# Tuning a minibinder against a Commensalibacter sulfurtransferase

The target is a sulfurtransferase from Commensalibacter, or possibly one domain of it. Its binding site is mostly helical, with loops contributing further residues.

Target sequence: MIPEIKPKEAWDLLKKDGQALLIDVRTPEEWEQVGYPELSSLGKEVIKISLQDRMGNRNVNFIRKLKKTVTQLDRPLLFLCLMGGRSRIAAILAKDEGYKNVYNIKEGFEGPANVNGVRGTIAGWLADNLPFTKKS

Starting minibinder, 81 residues: SDEMAYDVFNYLASLTESELQGLSEEALNMLINYIASQNPELIKKFIKEAKALREEYKDDPKKVKQFSALIKAFKKFLAKQ

Predicted structure:
């Protein structure tokens, strides 16, 4: 079973554990248009490796890129996507490849949409007011 | 939510037969269990959707094998419930 943690719990883990890494598995379009976590105050930078493209086609190189980027199998890996679906897949795949300390960030970056279809207000990285970078 | 269950279904539906068979049983079960945790009725719905995809691509032998393997995985999960 993959541990689920909230965005604030992920922040605290990234802060207290110098080995912990945040892996954002969203698309480049989402990073560009919506933004992504800003970790510079923790001396870290988000690692961006897409699980799939905007059309839903899988990134066949996801595991290869993950292994190239994170060679130590015991580092805590905290996976993030829009609201926790894609990042759960990424965490399961990483665990299957031998990564020992994988987490899914439930609620994700933007979280669920409200009644007006607007994300970022109910739950998630944005709703928790955690630091992020957005291209204006 | 159903949205997160569809994320998992769409991912699994994108895998070739060999890629699906290359997942460990533990990993495949965790993925399908996640779908059921979001909405257990979606497992039967996704079998229907995978069958429709197999019919849509019936002239592509690799796609037929792909969706047949996916259907088998979901049916195996239901048989254990």

At the site, the target offers nonpolar I89, I92 and L93, along with G85, positively charged R58, R86, R88 and K95, and negatively charged D96. All structures and outcomes here are computed predictions, plausible but unconfirmed by measurement. Every mutation is in the binder, and each variant is built on and compared with the running best, initially the starting design.

## 1. Y11H

Q: Binder Y11 rests against target L51, R58, I89 and L93. Would Y11H strengthen the binder's grip?

A: No, it weakens the predicted grip and is dropped. H11 cannot be placed reliably, but its smaller, more polar ring may suit this largely nonpolar patch poorly.

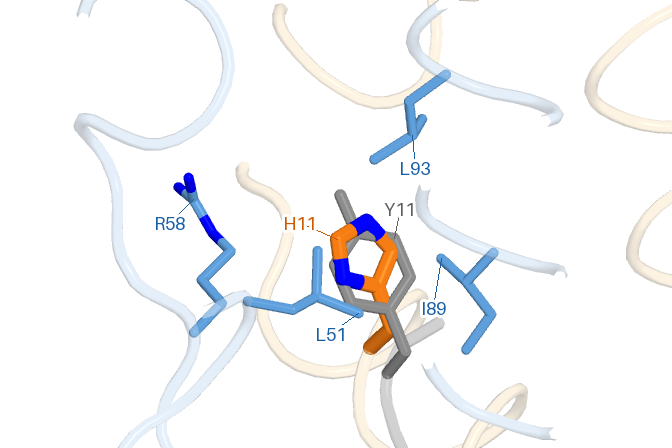
Y11H, with the old side chain in gray, the new one in orange, and target L51, R58, I89 and L93 in blue. Throughout, dashed lines are the polar contacts of just the one model drawn; the text follows the consensus of the predictions, so the two can differ.

## 2. S24W

Q: Binder loop residue S24 hydrogen-bonds to target D96 through both backbone and side chain. True or false: S24W binds less tightly than the running best does.

A: True, it is predicted to bind far less tightly, so S24 stays. No trustworthy pose emerges; losing the hydroxyl and adding bulk could both be responsible.

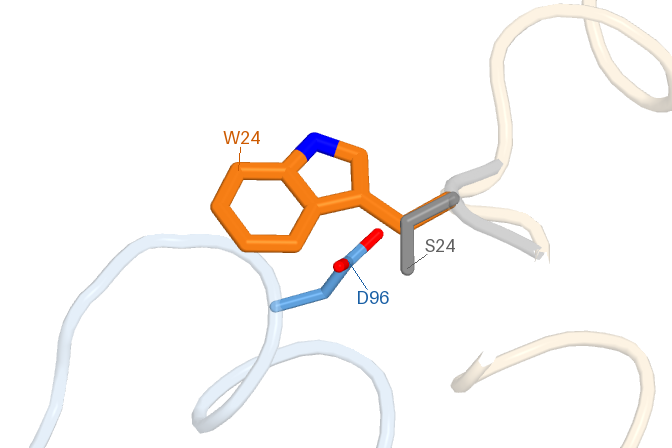
S24W laid onto the earlier design's pose, beside target D96.

## 3. Y11F

Q: Binder Y11 contacts target L51, R58, I89 and L93. What's Y11F likely to do to binding?

A: Likely enhance it, and this variant becomes the running best. F11 keeps only the contacts with target I89 and L93, which presumably prefer a ring without the polar hydroxyl.

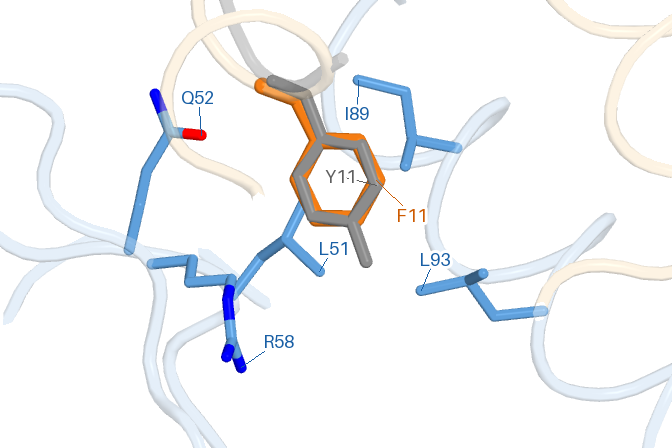
Y11F with target L51, Q52, R58, I89 and L93.

## 4. F11M

Q: Binder F11 sits against target I89 and L93. Would F11M tighten the binder's hold?

A: No, the modelled hold is much weaker, and F11 stays. M11 reaches target I89 but misses L93, suggesting that a flexible chain covers this surface less well than a flat ring.

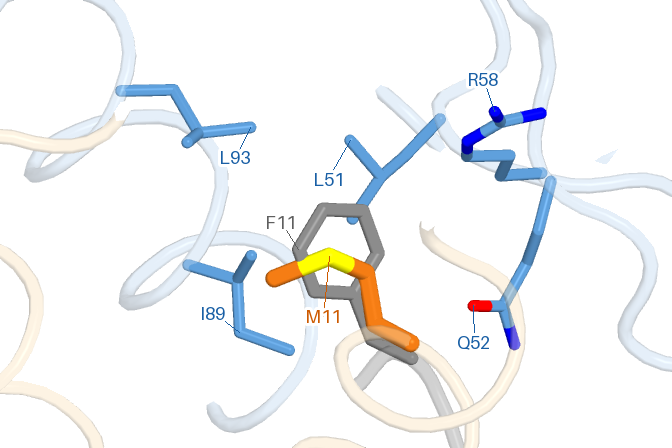
F11M with target L51, Q52, R58, I89 and L93.

## 5. M4E

Q: M4, in the binder's first helix, lies against target M83 and G85. True or false: M4E binds less tightly than the running best does.

A: False; it is predicted to bind more tightly and is carried forward. Binder E4 touches the same residues, so contacts alone don't explain the gain. Its negative charge may complement the site's arginines.

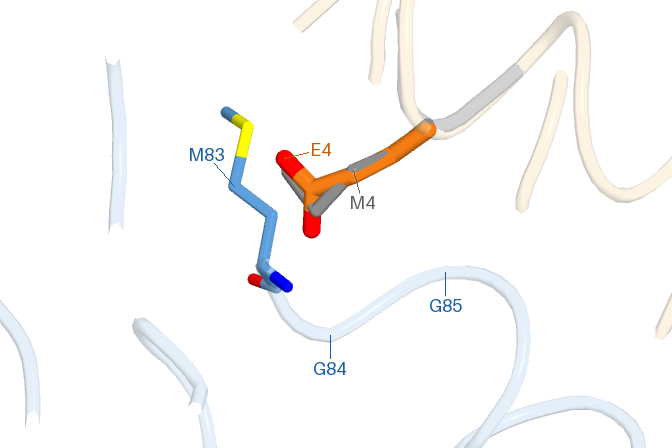
M4E beside target M83, G84 and G85.

## 6. K62E

Q: K62, in the binder's fifth helix, has no lasting contact with the target. What's K62E likely to do to binding?

A: Likely nothing, and it is not kept. E62 also makes no stable contact, so the charge reversal is probably too remote to matter.

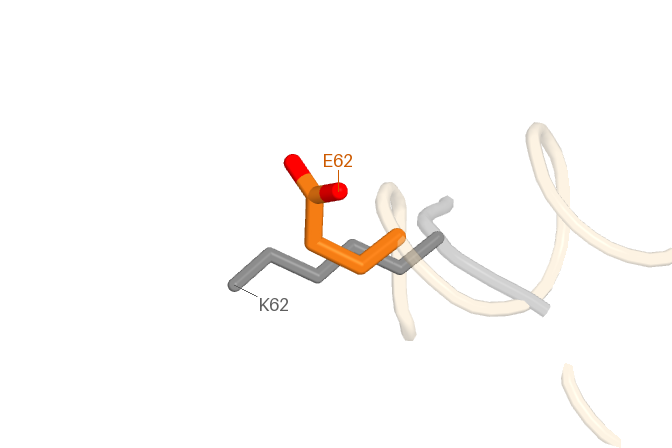
K62E, with no target residue near enough to draw.

## 7. M30E

Q: M30, in the binder's third helix, touches target I2, I92 and K95. Would M30E strengthen the grip?

A: No, predicted binding stays roughly where it was, and M30 remains. E30 still touches target I92, and both it and binder E26 form salt bridges with target K95. These may offset the lost nonpolar contact.

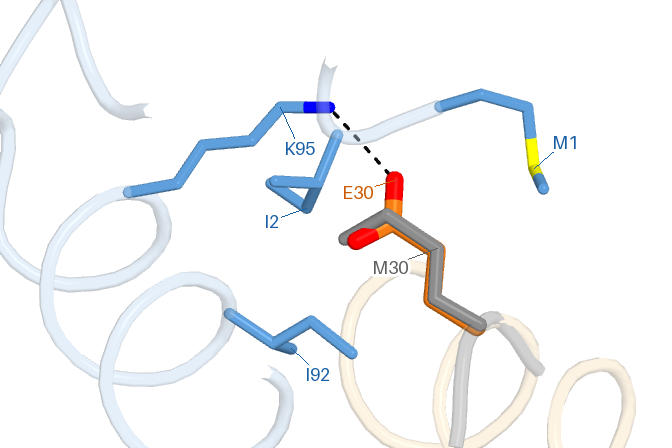
M30E with target M1, I2, I92 and K95.

## 8. A27Y

Q: A27, also in the binder's third helix, sits against target D96. True or false: A27Y binds less tightly than the running best does.

A: True, computed binding is far weaker, so A27 is retained. The variant's pose is uncertain, but a space that suits a methyl group may be too tight for tyrosine.

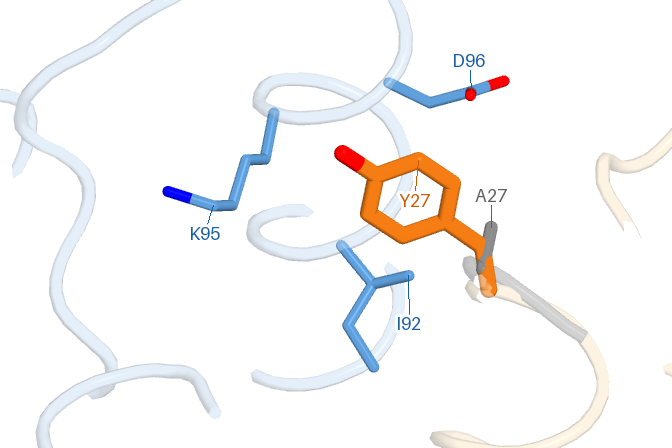
A27Y with target I92, K95 and D96.

## 9. F11H

Q: Binder F11 covers target I89 and L93. What's F11H likely to do to binding?

A: Likely diminish it greatly, so it is set aside. H11 touches only target I89, and binder D7 loses contact with target G85. A small polar ring again seems a poor match for this patch.

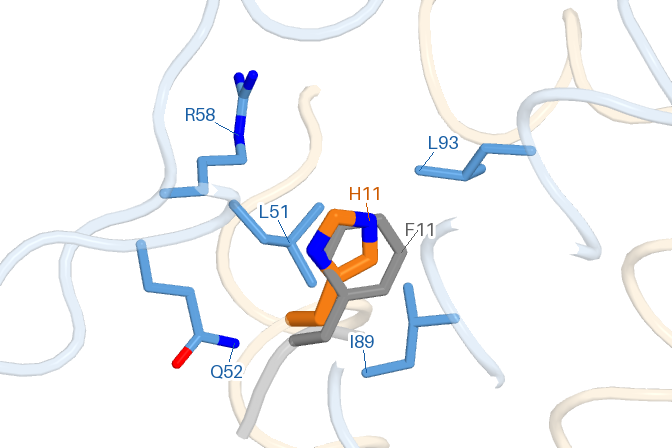
F11H with target L51, Q52, R58, I89 and L93.

## 10. F11V

Q: Would F11V, replacing the binder ring that contacts target I89 and L93, strengthen the grip?

A: No, the predicted grip weakens sharply, and F11 stays. There is no dependable pose to interpret, though valine is plausibly too short to span both target residues.

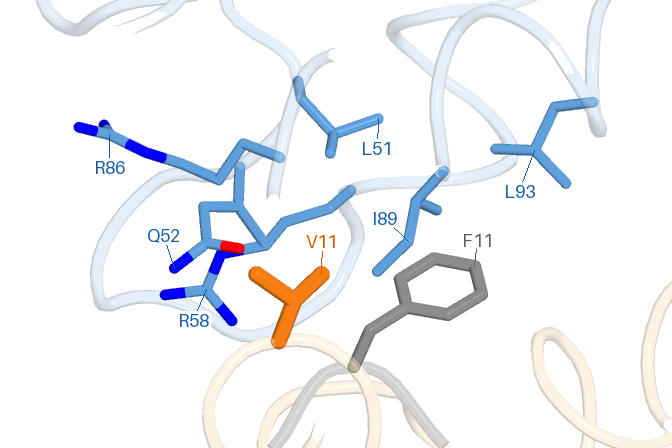
F11V with target L51, Q52, R58, R86, I89 and L93.

## 11. V8I

Q: V8, in the binder's first helix, leans on target I89. True or false: V8I binds less tightly than the running best does.

A: False; modelled binding is roughly equal, and V8 is kept. I8 still touches target I89. Binder E26 gains a salt bridge with target K95 and binder Y34 a hydrogen bond to target R88, while binder M30 loses target I2 and K95. These shifts may cancel out.

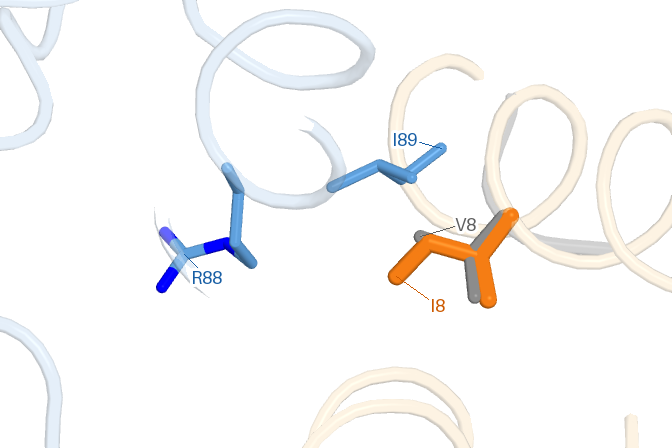
V8I beside target R88 and I89.

## 12. Q38E

Q: Q38, in the binder's third helix, makes no consistent target contact. What's Q38E likely to do to binding?

A: Likely nothing, leaving the running best unchanged. E38 finds no regular partner either, suggesting that extra negative charge is not enough by itself.

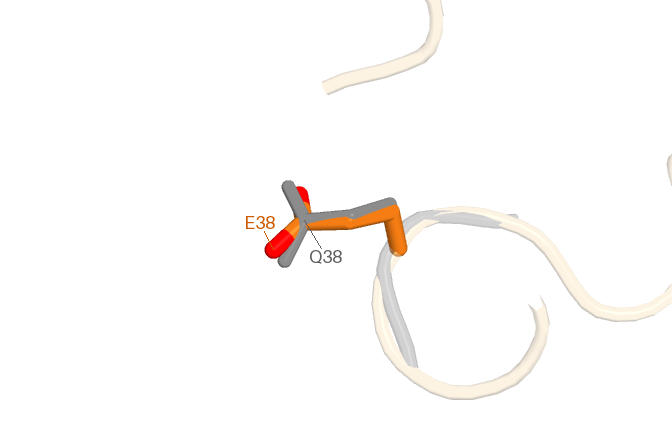
Q38E, with no target residue within drawing range.

## 13. S37E

Q: Neighboring binder residue S37 also lacks a stable target contact. Would S37E strengthen the grip?

A: Yes, it strengthens predicted binding and joins the running best. E37 only grazes target R88. Binder Y34 gains a hydrogen bond to the backbone of target G84, while binder S14 no longer rests on target R58. Attraction to target R88 may help, but so slight a contact leaves the cause unclear.

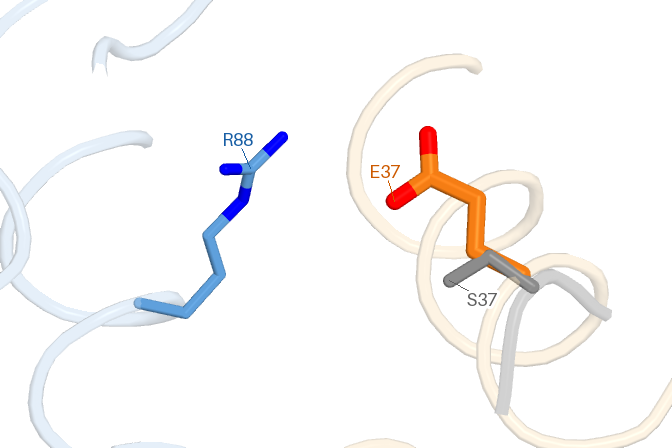
S37E beside target R88.

## 14. M30K

Q: Binder M30 now contacts target I92 and K95. True or false: M30K binds less tightly than the running best does.

A: True, it is expected to bind less tightly and is dropped. K30 keeps target I92 but loses K95, perhaps because the lysines repel each other. A new salt bridge between binder E37 and target R88 apparently does not compensate.

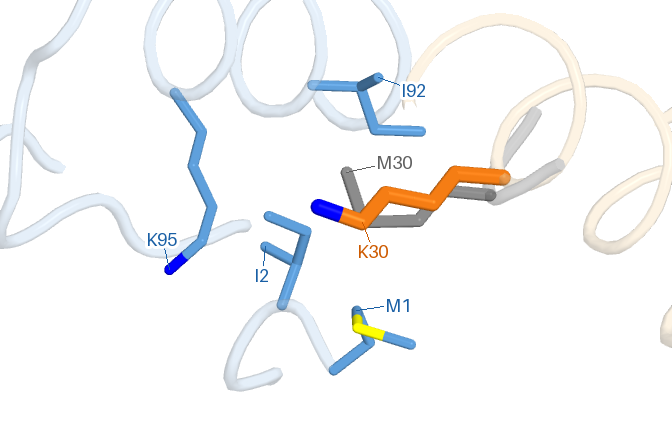
M30K with target M1, I2, I92 and K95.

## 15. F11L

Q: Binder F11 still lies across target I89 and L93. What's F11L likely to do to binding?

A: Likely diminish it by a wide margin, so F11 remains. L11 touches target R58 and I89 but not L93, and binder D7 loses target G85. Binder S14, Y34 and E37 gain contacts with target R58, G85 and R88, respectively, but the ring's reach to target L93 seems to matter more.

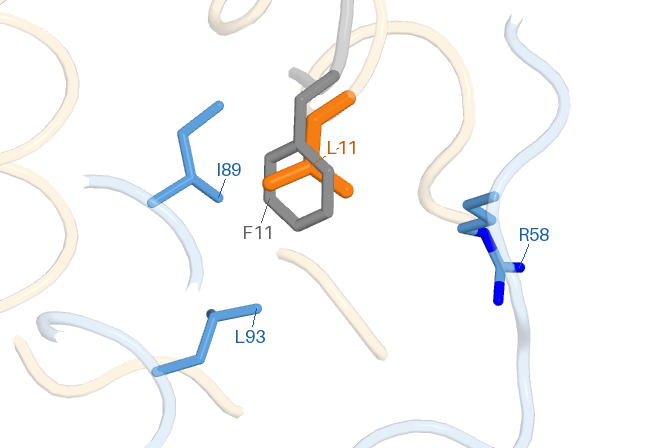
F11L with target R58, I89 and L93.

## 16. D7L+Y34M

Q: Binder D7 touches target G85, while binder Y34 rests on target R88 and hydrogen-bonds to the backbone of target G84. Would D7L+Y34M strengthen the grip?

A: Yes, it strengthens computed binding, and both mutations are kept. L7 contacts target G85, R86 and I89, and M34 contacts target R88 and I89. Binder E4 gains a salt bridge with target R88, and target R58 gains contact with binder F11 and a backbone hydrogen bond with binder S14. Binder E3 loses its salt bridge with target R119. Fuller nonpolar cover of target I89 may explain the gain, though neither mutation can be credited alone.

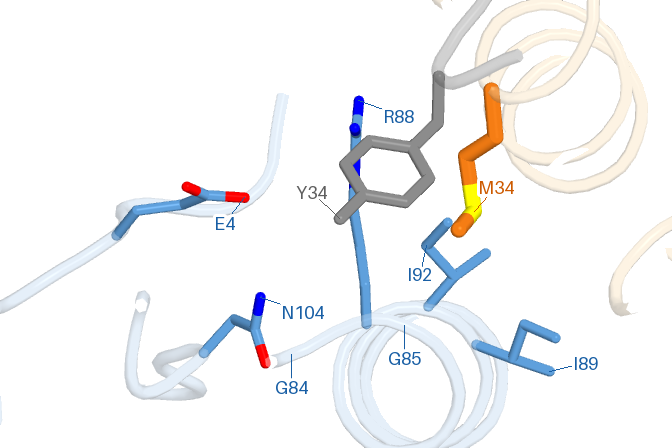
Y34M with nearby target residues, including G84, G85, R88, I89 and I92.

## The overall best design

The best design carries M4E+D7L+Y11F+Y34M+S37E. It is predicted to bind far better than the starting design, and its interface is modelled with confidence.

Final sequence: SDEEAYLVFNFLASLTESELQGLSEEALNMLINMIAEQNPELIKKFIKEAKALREEYKDDPKKVKQFSALIKAFKKFLAKQ

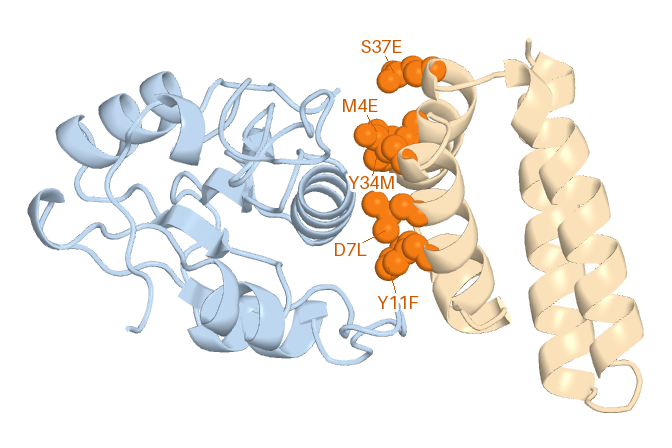
The whole final complex, with the target in pale blue, the binder in pale orange, and side chains that differ from the start as orange spheres.

## What this target wants from a binder

The predictions favor a nonpolar core over target I89, I92 and L93, supplied by binder L7, V8, F11, M30, L31 and M34. Binder position 11 is especially selective, with phenylalanine preferred to tyrosine and strongly preferred to histidine, methionine, valine or leucine. Position 8 accepts valine or isoleucine, while leucine at 7 and methionine at 34 are supported only as a pair.

Around that core, the predictions favor acidic side chains facing the target's positive charges. In the final model, binder E4 and E37 pair with target R88, binder E19 with target R58, and binder E26 with target K95. Binder S14 and L15 also engage target R58. Beside target D96, small residues are favored: a hydrogen-bonding serine at binder position 24 and alanine at 27.

The predictions argue against bulky aromatics at binder positions 24 and 27, giving up the phenyl ring at 11, and lysine at 30, where methionine and glutamate do about equally well. Adding negative charge where it has no target partner, as at binder positions 38 and 62, is expected to change little.